Biochemist: The target is a DUF3343 domain-containing protein from unclassified Bacillota: MFSYLFTFRSQTAAQSGRRILYEAGLWTQLRRAPQEVSSLGCTWGVYVEGADGVHAAQLLRAWSSPVSGAYRVHPNGFLEKAQL

The starting antibody Fv, with heavy (HC) and light (LC) chains each numbered sequentially, is: VH: DVQLQESGPSLVKPSQTLSLTCSVTGDSVSDQYWSWIRKFPGNRLEYMGYVEFDGNTYYNPSLKSRISITRDTSKNQYYLDLNSVTTEDTATYYCANGPLRYWGQGTLVTVSA VL: DIVLTQSPATLSVTPGNSVSLSCRASQSVDVFLHWYQQKSHESPRLLIKAATMLQSGIPSRFSGSGSGTDFTLSINSVETEDFGMYFCQQGGGSPKTFGGGTKLEIK

Here is the predicted structure of the unmutated complex.
């Protein structure tokens, strides 16, 4: 279950962030970000399994990944801005 | 939930190509990283390589001239081809996702004359 | 290749006691060291990722520590279901490599 979303302003940045998480053993999905968090439809997202959200934020920060936003993904699809 | 299942021959003759299929359900082959691992008699595990979401591959240098990992996104499958096998390639072969979180059940392949 | 040396090769333990399993890397893998359990006739099961991160669904009696070259898997109050092989695996270097394993036997 992918319960966290980290957004990036480019696909290249999202792929690089995803690689960091992959090397740490986290399972992720790379998608275009949902429209409600993408002002131009060009924002990319890395979805992370629920239990790994806090660790993912720590890893991305430690490796200076240019995350533009972080959200908790609720079962009904609602995106809650996360302070991670 | 992601499920992986290996299929292919259980017996291959020396000098032939070992060909295995991994069938994936619960996620798309085109969106993820997918790996092959083998376990030799005596409990030694070897990481063989992966194919990533854009189709690029990585192969363990010990296998690089003999190994090919490919995929068919329309069938949601990915494949292992290992050329010119010898008896030393006898092992249980596993498919797994990139982080090695989800594993297939494993398939024993014996290389014997 | 980065060599992972696991010790001891075999560890016999009475259920209820605690144990520690060692994995030592020939060069630094930072935190990119993972622990797996493999029971007879089963596929490997991920226990700990990135040295210290407990995988969802794994009992809290399992924990991991270390960074760089020295890593430990700890099992507090071993249960009869815990016997089997334990492998470490590194993703910090290329190729990815596994340790030789530690067999945990119930005494």
């Amino acid at each position: 279950m992918f319960s966290y979303l980290f957004t990036f302003r480019s696909q290249t940045a999202a792929q690089s962030g995803r690689r960091i998480l992959y090397e740490a053993g986290l399972w992720t999905q790379l998608r275009r970000a949902p429209q409600e968090v993408s002002s131009l439809g060009c924002t990319w997202g890395v979805y992370v399994e629920g239990a790994d959200g806090v660790h993912a934020a720590q890893l991305l920060r430690a490796w200076s990944s240019p995350v533009s936003g972080a959200y908790r993904v609720h079962p009904n699809g609602f995106l809650e801005k996360a302070q991670l | 939930d992601v499920q992986l299942q290996e299929s292919g021959p259980s017996l291959v003759k020396p000098s032939q190509t070992l060909s295995l299929t991994c069938s994936v359900t619960g996620d798309s082959v085109s969106d993820q990283y997918w790996s092959w691992i083998r376990k030799f008699p005596g409990n030694r595990l070897e990481y063989m390589g992966y194919v990533e979401f854009d189709g690029n591959t990585y192969y363990n240098p010990s296998l690089k001239s003999r190994i090919s990992i490919t995929r068919d996104t329309s069938k949601n499958q990915y494949y292992l081809d290992l050329n010119s096998v010898t008896t030393e390639d006898t092992a249980t072969y596993y498919c797994a996702n990139g982080p090695l979180r989800y594993w297939g059940q494993g398939t024993l392949v014996t290389v014997s004359a | 290749d980065i060599v992972l040396t696991q010790s001891p090769a075999t560890l016999s333990v009475t259920p209820g006691n605690s144990v520690s399993l060692s994995c030592r890397a020939s060069q630094s893998v930072d935190v990119f060291l993972h622990w797996y359990q493999q029971k007879s006739h089963e596929s490997p099961r991920l226990l700990i990722k990135a040295a210290t991160m407990l995988q969802s669904g794994i009992p809290s009696r399992f924990s991991g520590s270390g960074s760089g070259t020295d890593f430990t898997l700890s099992i507090n109050s071993v249960e009869t279901e815990d016997f089997g092989m334990y492998f470490c695996q590194q993703g910090g270097g290329s190729p990815k490599t596994f340790g030789g394993g530690t067999k945990l036997e119930i005494k």

Structural biologist: All structures and binding outcomes here are computed predictions, without experimental support.

Biochemist: HC Asp31 hydrogen-bonds to target Arg18 and salt-bridges Arg31, HC Phe53 touches target Gln15, and LC Lys49 salt-bridges target Asp52. Do HC Asp31Gln, HC Phe53His and LC Lys49Thr together make predicted binding less effective?

Structural biologist: Yes, far less, and no reliable complex emerges. Removing the charge pairs may be responsible, but the edits aren't separated. The start remains our reference.

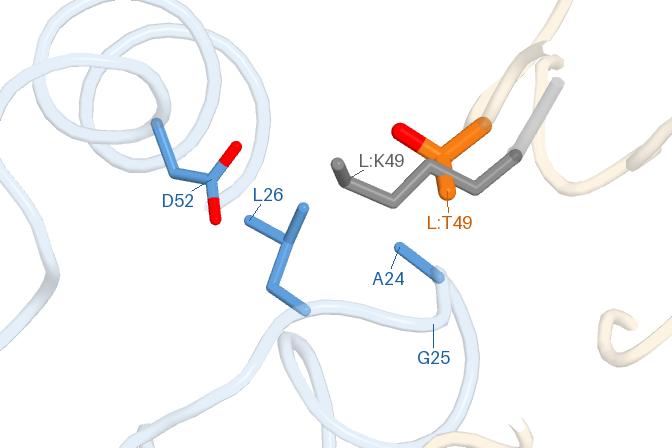
LC Lys49Thr near target Leu26 and Asp52, with the old side chain gray, the new orange and the target blue. Throughout, dashed lines are the polar contacts of just the one model drawn; only those that persist from model to model count as bonds in the text.

Biochemist: HC Tyr50 hydrogen-bonds to target Arg19. True or false: HC Tyr50Phe changes predicted binding very little.

Structural biologist: True, so the reference stays. The bond disappears with the hydroxyl, suggesting it contributes little.

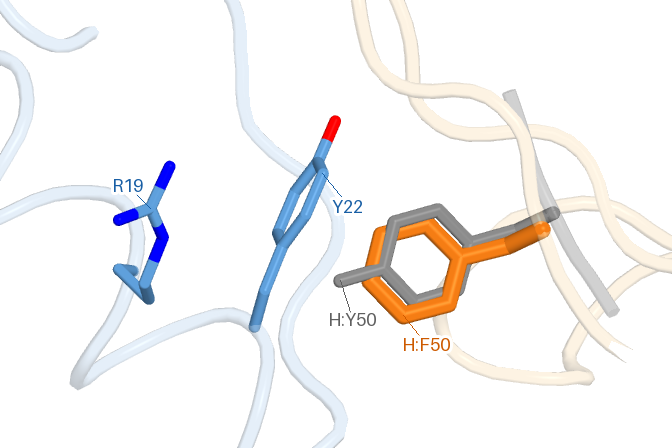
HC Tyr50Phe beside target Arg19 and Tyr22.

Biochemist: HC Tyr33 lies against target Arg18 and Tyr22, and LC His34 hydrogen-bonds to target Glu23's backbone. With HC Tyr33Leu and LC His34Arg, is predicted binding stronger or weaker?

Structural biologist: Weaker, so both are dropped. The new arginine bonds to the target backbone at Tyr22 and Glu23, but the leucine loses target Arg18, and neighboring polar links to Arg18 and Arg19 vanish. Those losses may outweigh the gain.

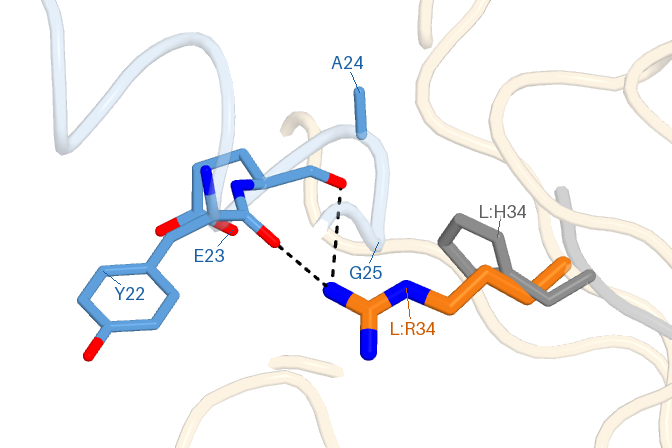
LC His34Arg beside target Tyr22, Glu23 and Gly25.

Biochemist: HC Gly98's backbone hydrogen-bonds to target Tyr22. Does HC Gly98Ala make the design less effective?

Structural biologist: No, it's predicted to bind better and becomes the reference. Packing against target Tyr22 replaces the bond, and HC Arg101 gains a salt bridge to target Glu49. Either could help.

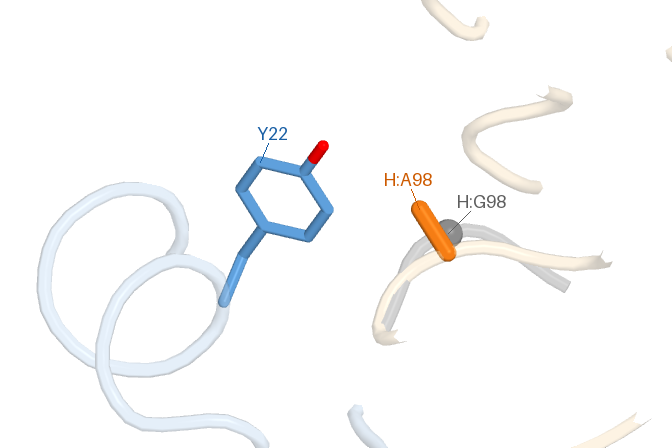
HC Gly98Ala beside target Tyr22.

Biochemist: HC Tyr33 contacts target Arg18 and Tyr22, HC Tyr102 target Trp27, and LC Phe32 target Glu23, Ala24 and Trp63. True or false: combining HC Tyr33Ile, HC Tyr102Gln and LC Phe32Trp changes little.

Structural biologist: False; predicted binding deteriorates sharply, and we keep the reference. The binder can't be placed with confidence. Removing two aromatic rings while enlarging another may spoil the fit.

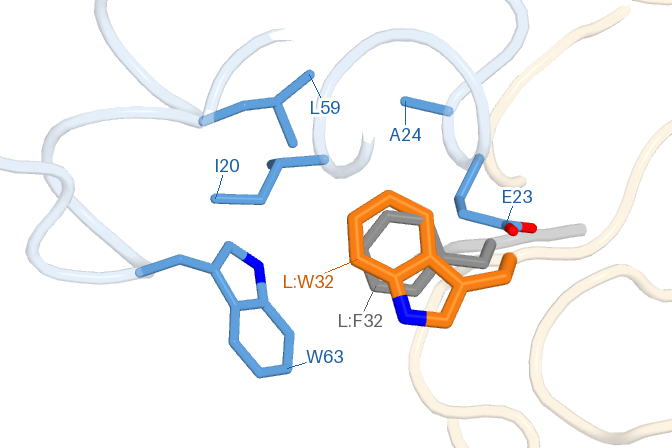
LC Phe32Trp near target Glu23, Ala24 and Trp63.

Biochemist: HC Tyr50 now only grazes target Arg19, Tyr22 and Glu23. Is the HC Tyr50Gln design stronger or weaker?

Structural biologist: Neither; predicted binding is equivalent, so the reference stands. Glutamine hydrogen-bonds to target Tyr22, while LC Lys96 stops resting against that ring, perhaps an even trade.

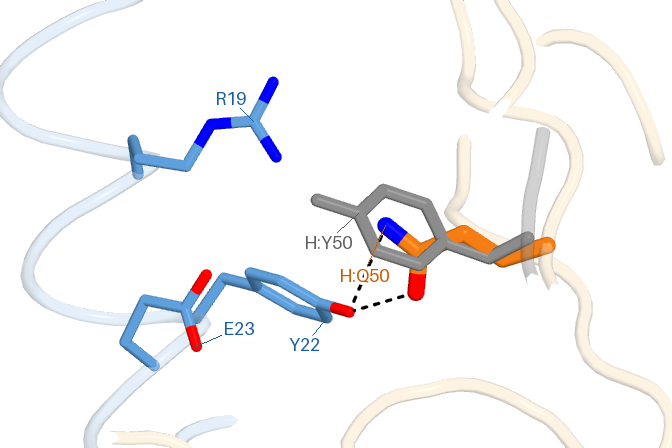
HC Tyr50Gln with target Arg19, Tyr22 and Glu23.

Biochemist: HC Asp27 scarcely reaches target Trp27. Does HC Asp27Val make binding less effective?

Structural biologist: No, it's about equally effective in the prediction and isn't adopted. Valine settles against the indole, a reasonable nonpolar match that apparently adds little alone.

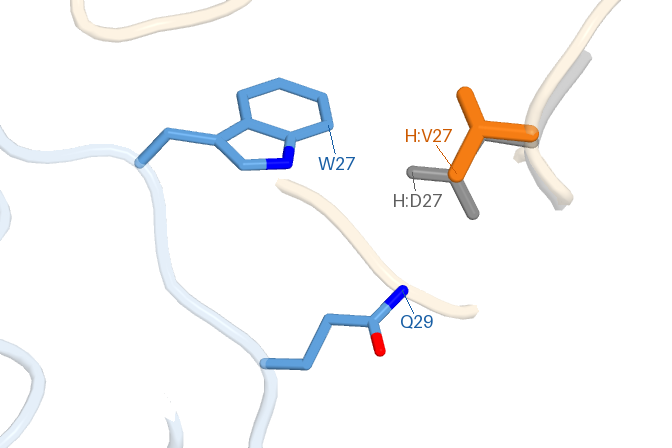
HC Asp27Val near target Trp27 and Gln29.

Biochemist: Take HC Asp27Val and HC Tyr50Gln together, replacing those same glancing contacts. True or false: binding changes very little.

Structural biologist: False; predicted binding improves, making this the reference. The glutamine and LC Lys96 both hydrogen-bond to target Tyr22, while valine only brushes target Trp27. That polar network may help, though the contacts don't explain why both edits are needed.

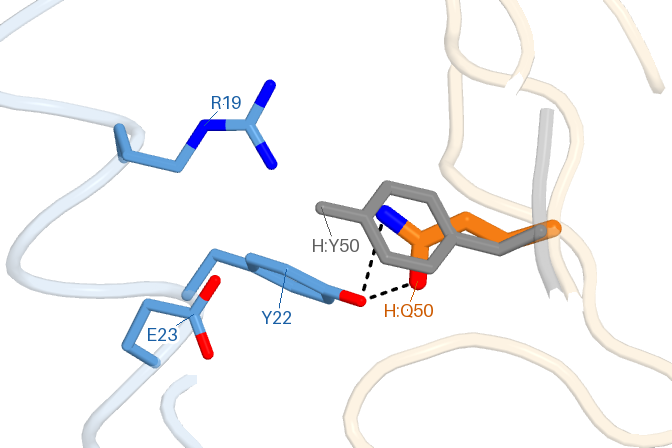
HC Tyr50Gln in the paired design, with target Arg19, Tyr22 and Glu23.

Biochemist: HC Ala98 rests against target Tyr22, and LC Ser56 skims target Ala51. Do HC Ala98Met and LC Ser56Ile give a stronger binder or a weaker one?

Structural biologist: Neither, by prediction, so the reference holds. Methionine still touches target Tyr22, LC Lys96 loses its bond there, and isoleucine finds no lasting partner. The extra bulk seems to buy nothing.

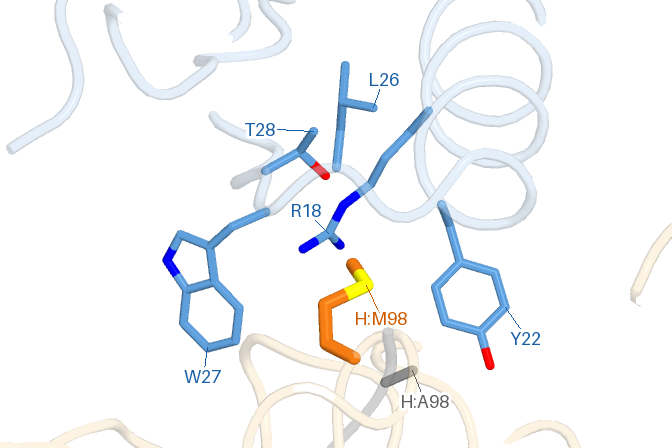
HC Ala98Met among target Arg18, Tyr22 and Trp27.

Biochemist: HC Tyr33 contacts target Arg18, Arg19 and Tyr22, while LC Pro95 has no stable target contact. Do HC Tyr33Trp and LC Pro95Asn make binding less effective?

Structural biologist: Yes, predicted binding weakens, and the design is set aside. Tryptophan loses the contact with target Arg19, and LC Lys96 loses its salt bridge to target Glu23. The larger ring may fit this helix less well.

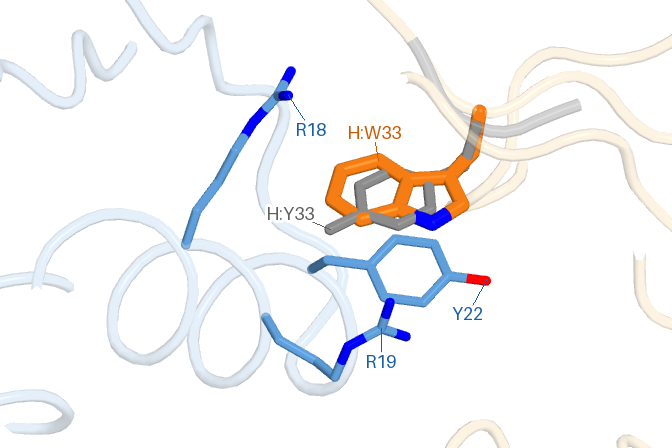
HC Tyr33Trp against target Arg18, Arg19 and Tyr22.

Biochemist: Pair HC Tyr33Trp instead with HC Asn56Asp, at another position without steady target contact. True or false: binding changes little from the reference.

Structural biologist: False; modelled binding deteriorates, so neither is kept. Tryptophan again misses target Arg19, and aspartate gains no partner. Suspicion falls on the shared edit, although it isn't isolated.

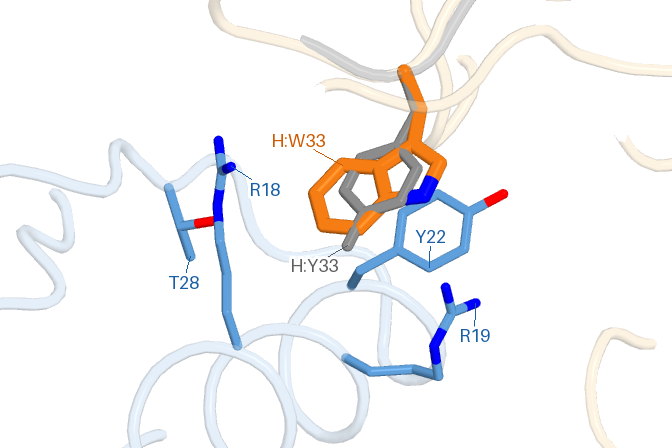
HC Tyr33Trp with target Arg18, Arg19, Tyr22 and Thr28.

Biochemist: HC Tyr102 leans on target Trp27, and LC Ser56 grazes target Ala51. Is the design with HC Tyr102Trp and LC Ser56Gly stronger or weaker?

Structural biologist: Much weaker in the prediction, so it's discarded. The new ring still meets target Trp27, which gains a bond to HC Gln32 but loses HC Asn97. Crowding or a looser glycine loop is possible, but these contacts hardly explain so large a drop.

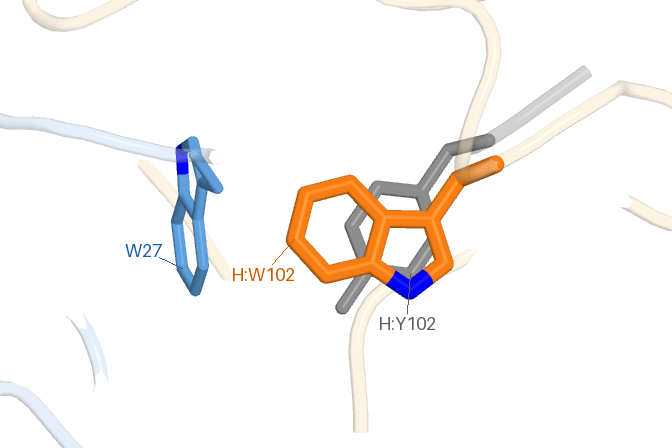
HC Tyr102Trp beside target Trp27.

Biochemist: HC Ala98 touches target Tyr22, while LC Gly93 and LC Pro95 make no lasting target contact. Do HC Ala98Gly, LC Gly93Phe and LC Pro95Asn make binding less effective?

Structural biologist: No, predicted binding improves, and all three enter the reference. Phenylalanine covers target Arg19 and Tyr22, the restored glycine regains its backbone bond, and asparagine has no steady partner. HC Trp34 and HC Gln32 gain contacts with target Trp27, although HC Glu52 loses its salt bridge to target Arg19. The added aromatic packing plausibly helps, but no edit earns sole credit.

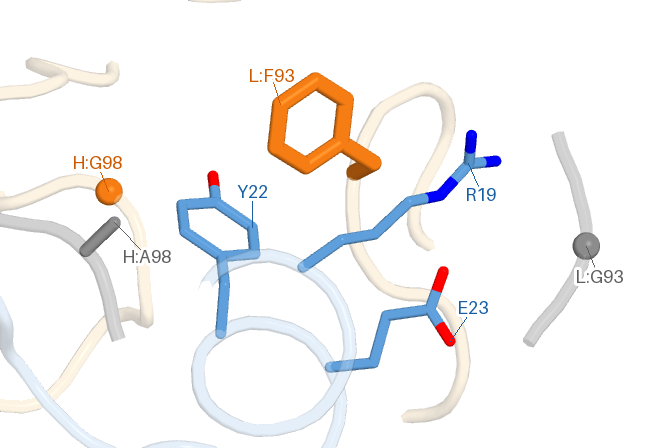
LC Gly93Phe and HC Ala98Gly near target Arg19, Tyr22 and Glu23, with the old binder overlaid on the new pose.

Biochemist: HC Gln32 hydrogen-bonds to target Trp27 and Thr28, HC Asn97 touches target Trp27, and LC Lys49 pairs with target Asp52. True or false: HC Gln32Trp, HC Asn97Leu and LC Lys49Val together change little.

Structural biologist: False; predicted binding falls steeply, leaving the reference in place. No dependable binding arrangement emerges. These hydrophobic replacements probably sacrifice hydrogen bonds along with the salt bridge.

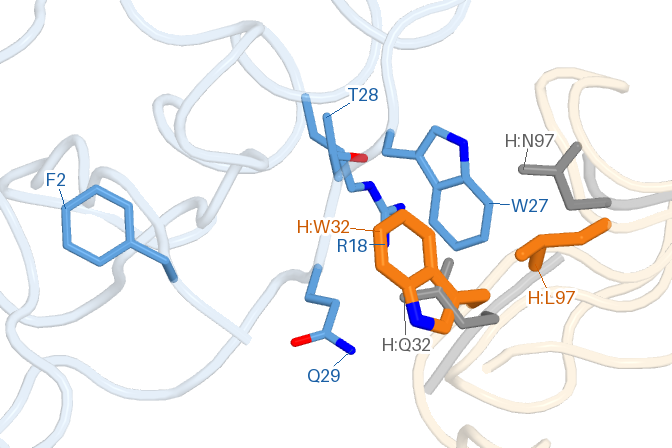
HC Gln32Trp and HC Asn97Leu near target Arg18, Trp27 and Thr28.

Biochemist: HC Trp34 sits against target Trp27. Is the HC Trp34Ile design stronger or weaker?

Structural biologist: It's predicted to be weaker, so tryptophan stays. Isoleucine loses target Trp27, as does HC Gln32, and new salt bridges elsewhere don't compensate. The large ring probably supports this whole patch.

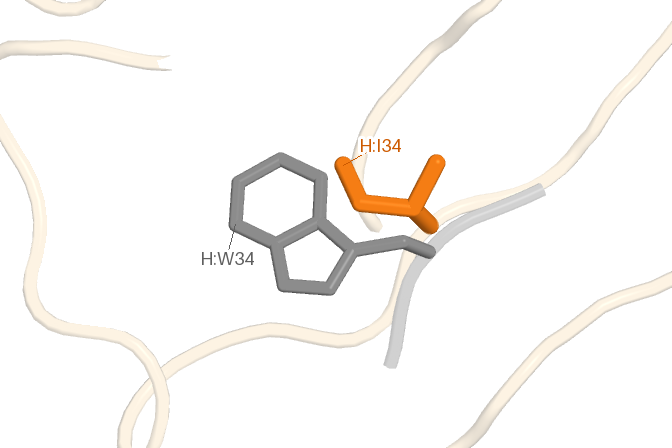
HC Trp34Ile with the old binder overlaid on the new pose and no target residue close enough to draw.

Biochemist: LC Gly92 lightly brushes target Tyr22 and Glu23. Does LC Gly92Ser make binding less effective?

Structural biologist: No, predicted binding is about equal, and the reference is unchanged. Serine's contacts are just as faint, so its hydroxyl apparently adds little.

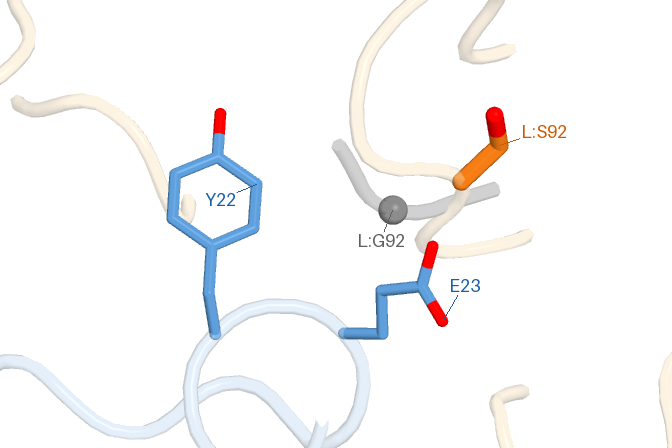
LC Gly92Ser near target Tyr22 and Glu23.

Biochemist: Which design is best overall?

Structural biologist: The one carrying HC Asp27Val, HC Tyr50Gln, LC Gly93Phe and LC Pro95Asn. It has a confidently modelled interface and far better predicted binding than the start: VH: DVQLQESGPSLVKPSQTLSLTCSVTGVSVSDQYWSWIRKFPGNRLEYMGQVEFDGNTYYNPSLKSRISITRDTSKNQYYLDLNSVTTEDTATYYCANGPLRYWGQGTLVTVSA VL: DIVLTQSPATLSVTPGNSVSLSCRASQSVDVFLHWYQQKSHESPRLLIKAATMLQSGIPSRFSGSGSGTDFTLSINSVETEDFGMYFCQQGGFSNKTFGGGTKLEIK

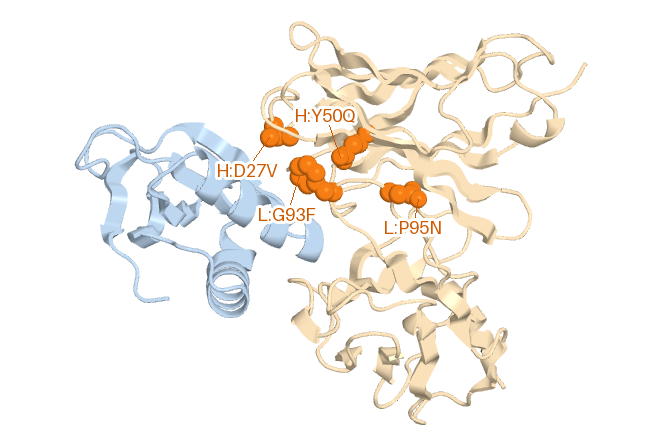
The final complex, with the target pale blue, the binder pale orange and side chains differing from the start as orange spheres.

Biochemist: What does this target want from a binder?

Structural biologist: The predictions favor surrounding its Tyr22 and Trp27. Target Tyr22 suits aromatic packing from HC Tyr33 and LC Phe93, plus hydrogen bonds from HC Gln50, LC Lys96 and the HC Gly98 backbone. Target Trp27 suits aromatic HC Trp34 and HC Tyr102, nonpolar HC Val27 and polar HC Gln32, with HC Pro99 spanning both target rings. The favored design also keeps LC Phe32 against target Trp63, acidic HC Asp31 opposite target Arg31, and basic LC Lys49 opposite target Asp52.

The predictions argue against shrinking HC Trp34 and, less certainly because those edits come in groups, against replacing HC Tyr33, HC Tyr102 or LC Lys49. They also suggest that edits which look neutral alone can be worth combining.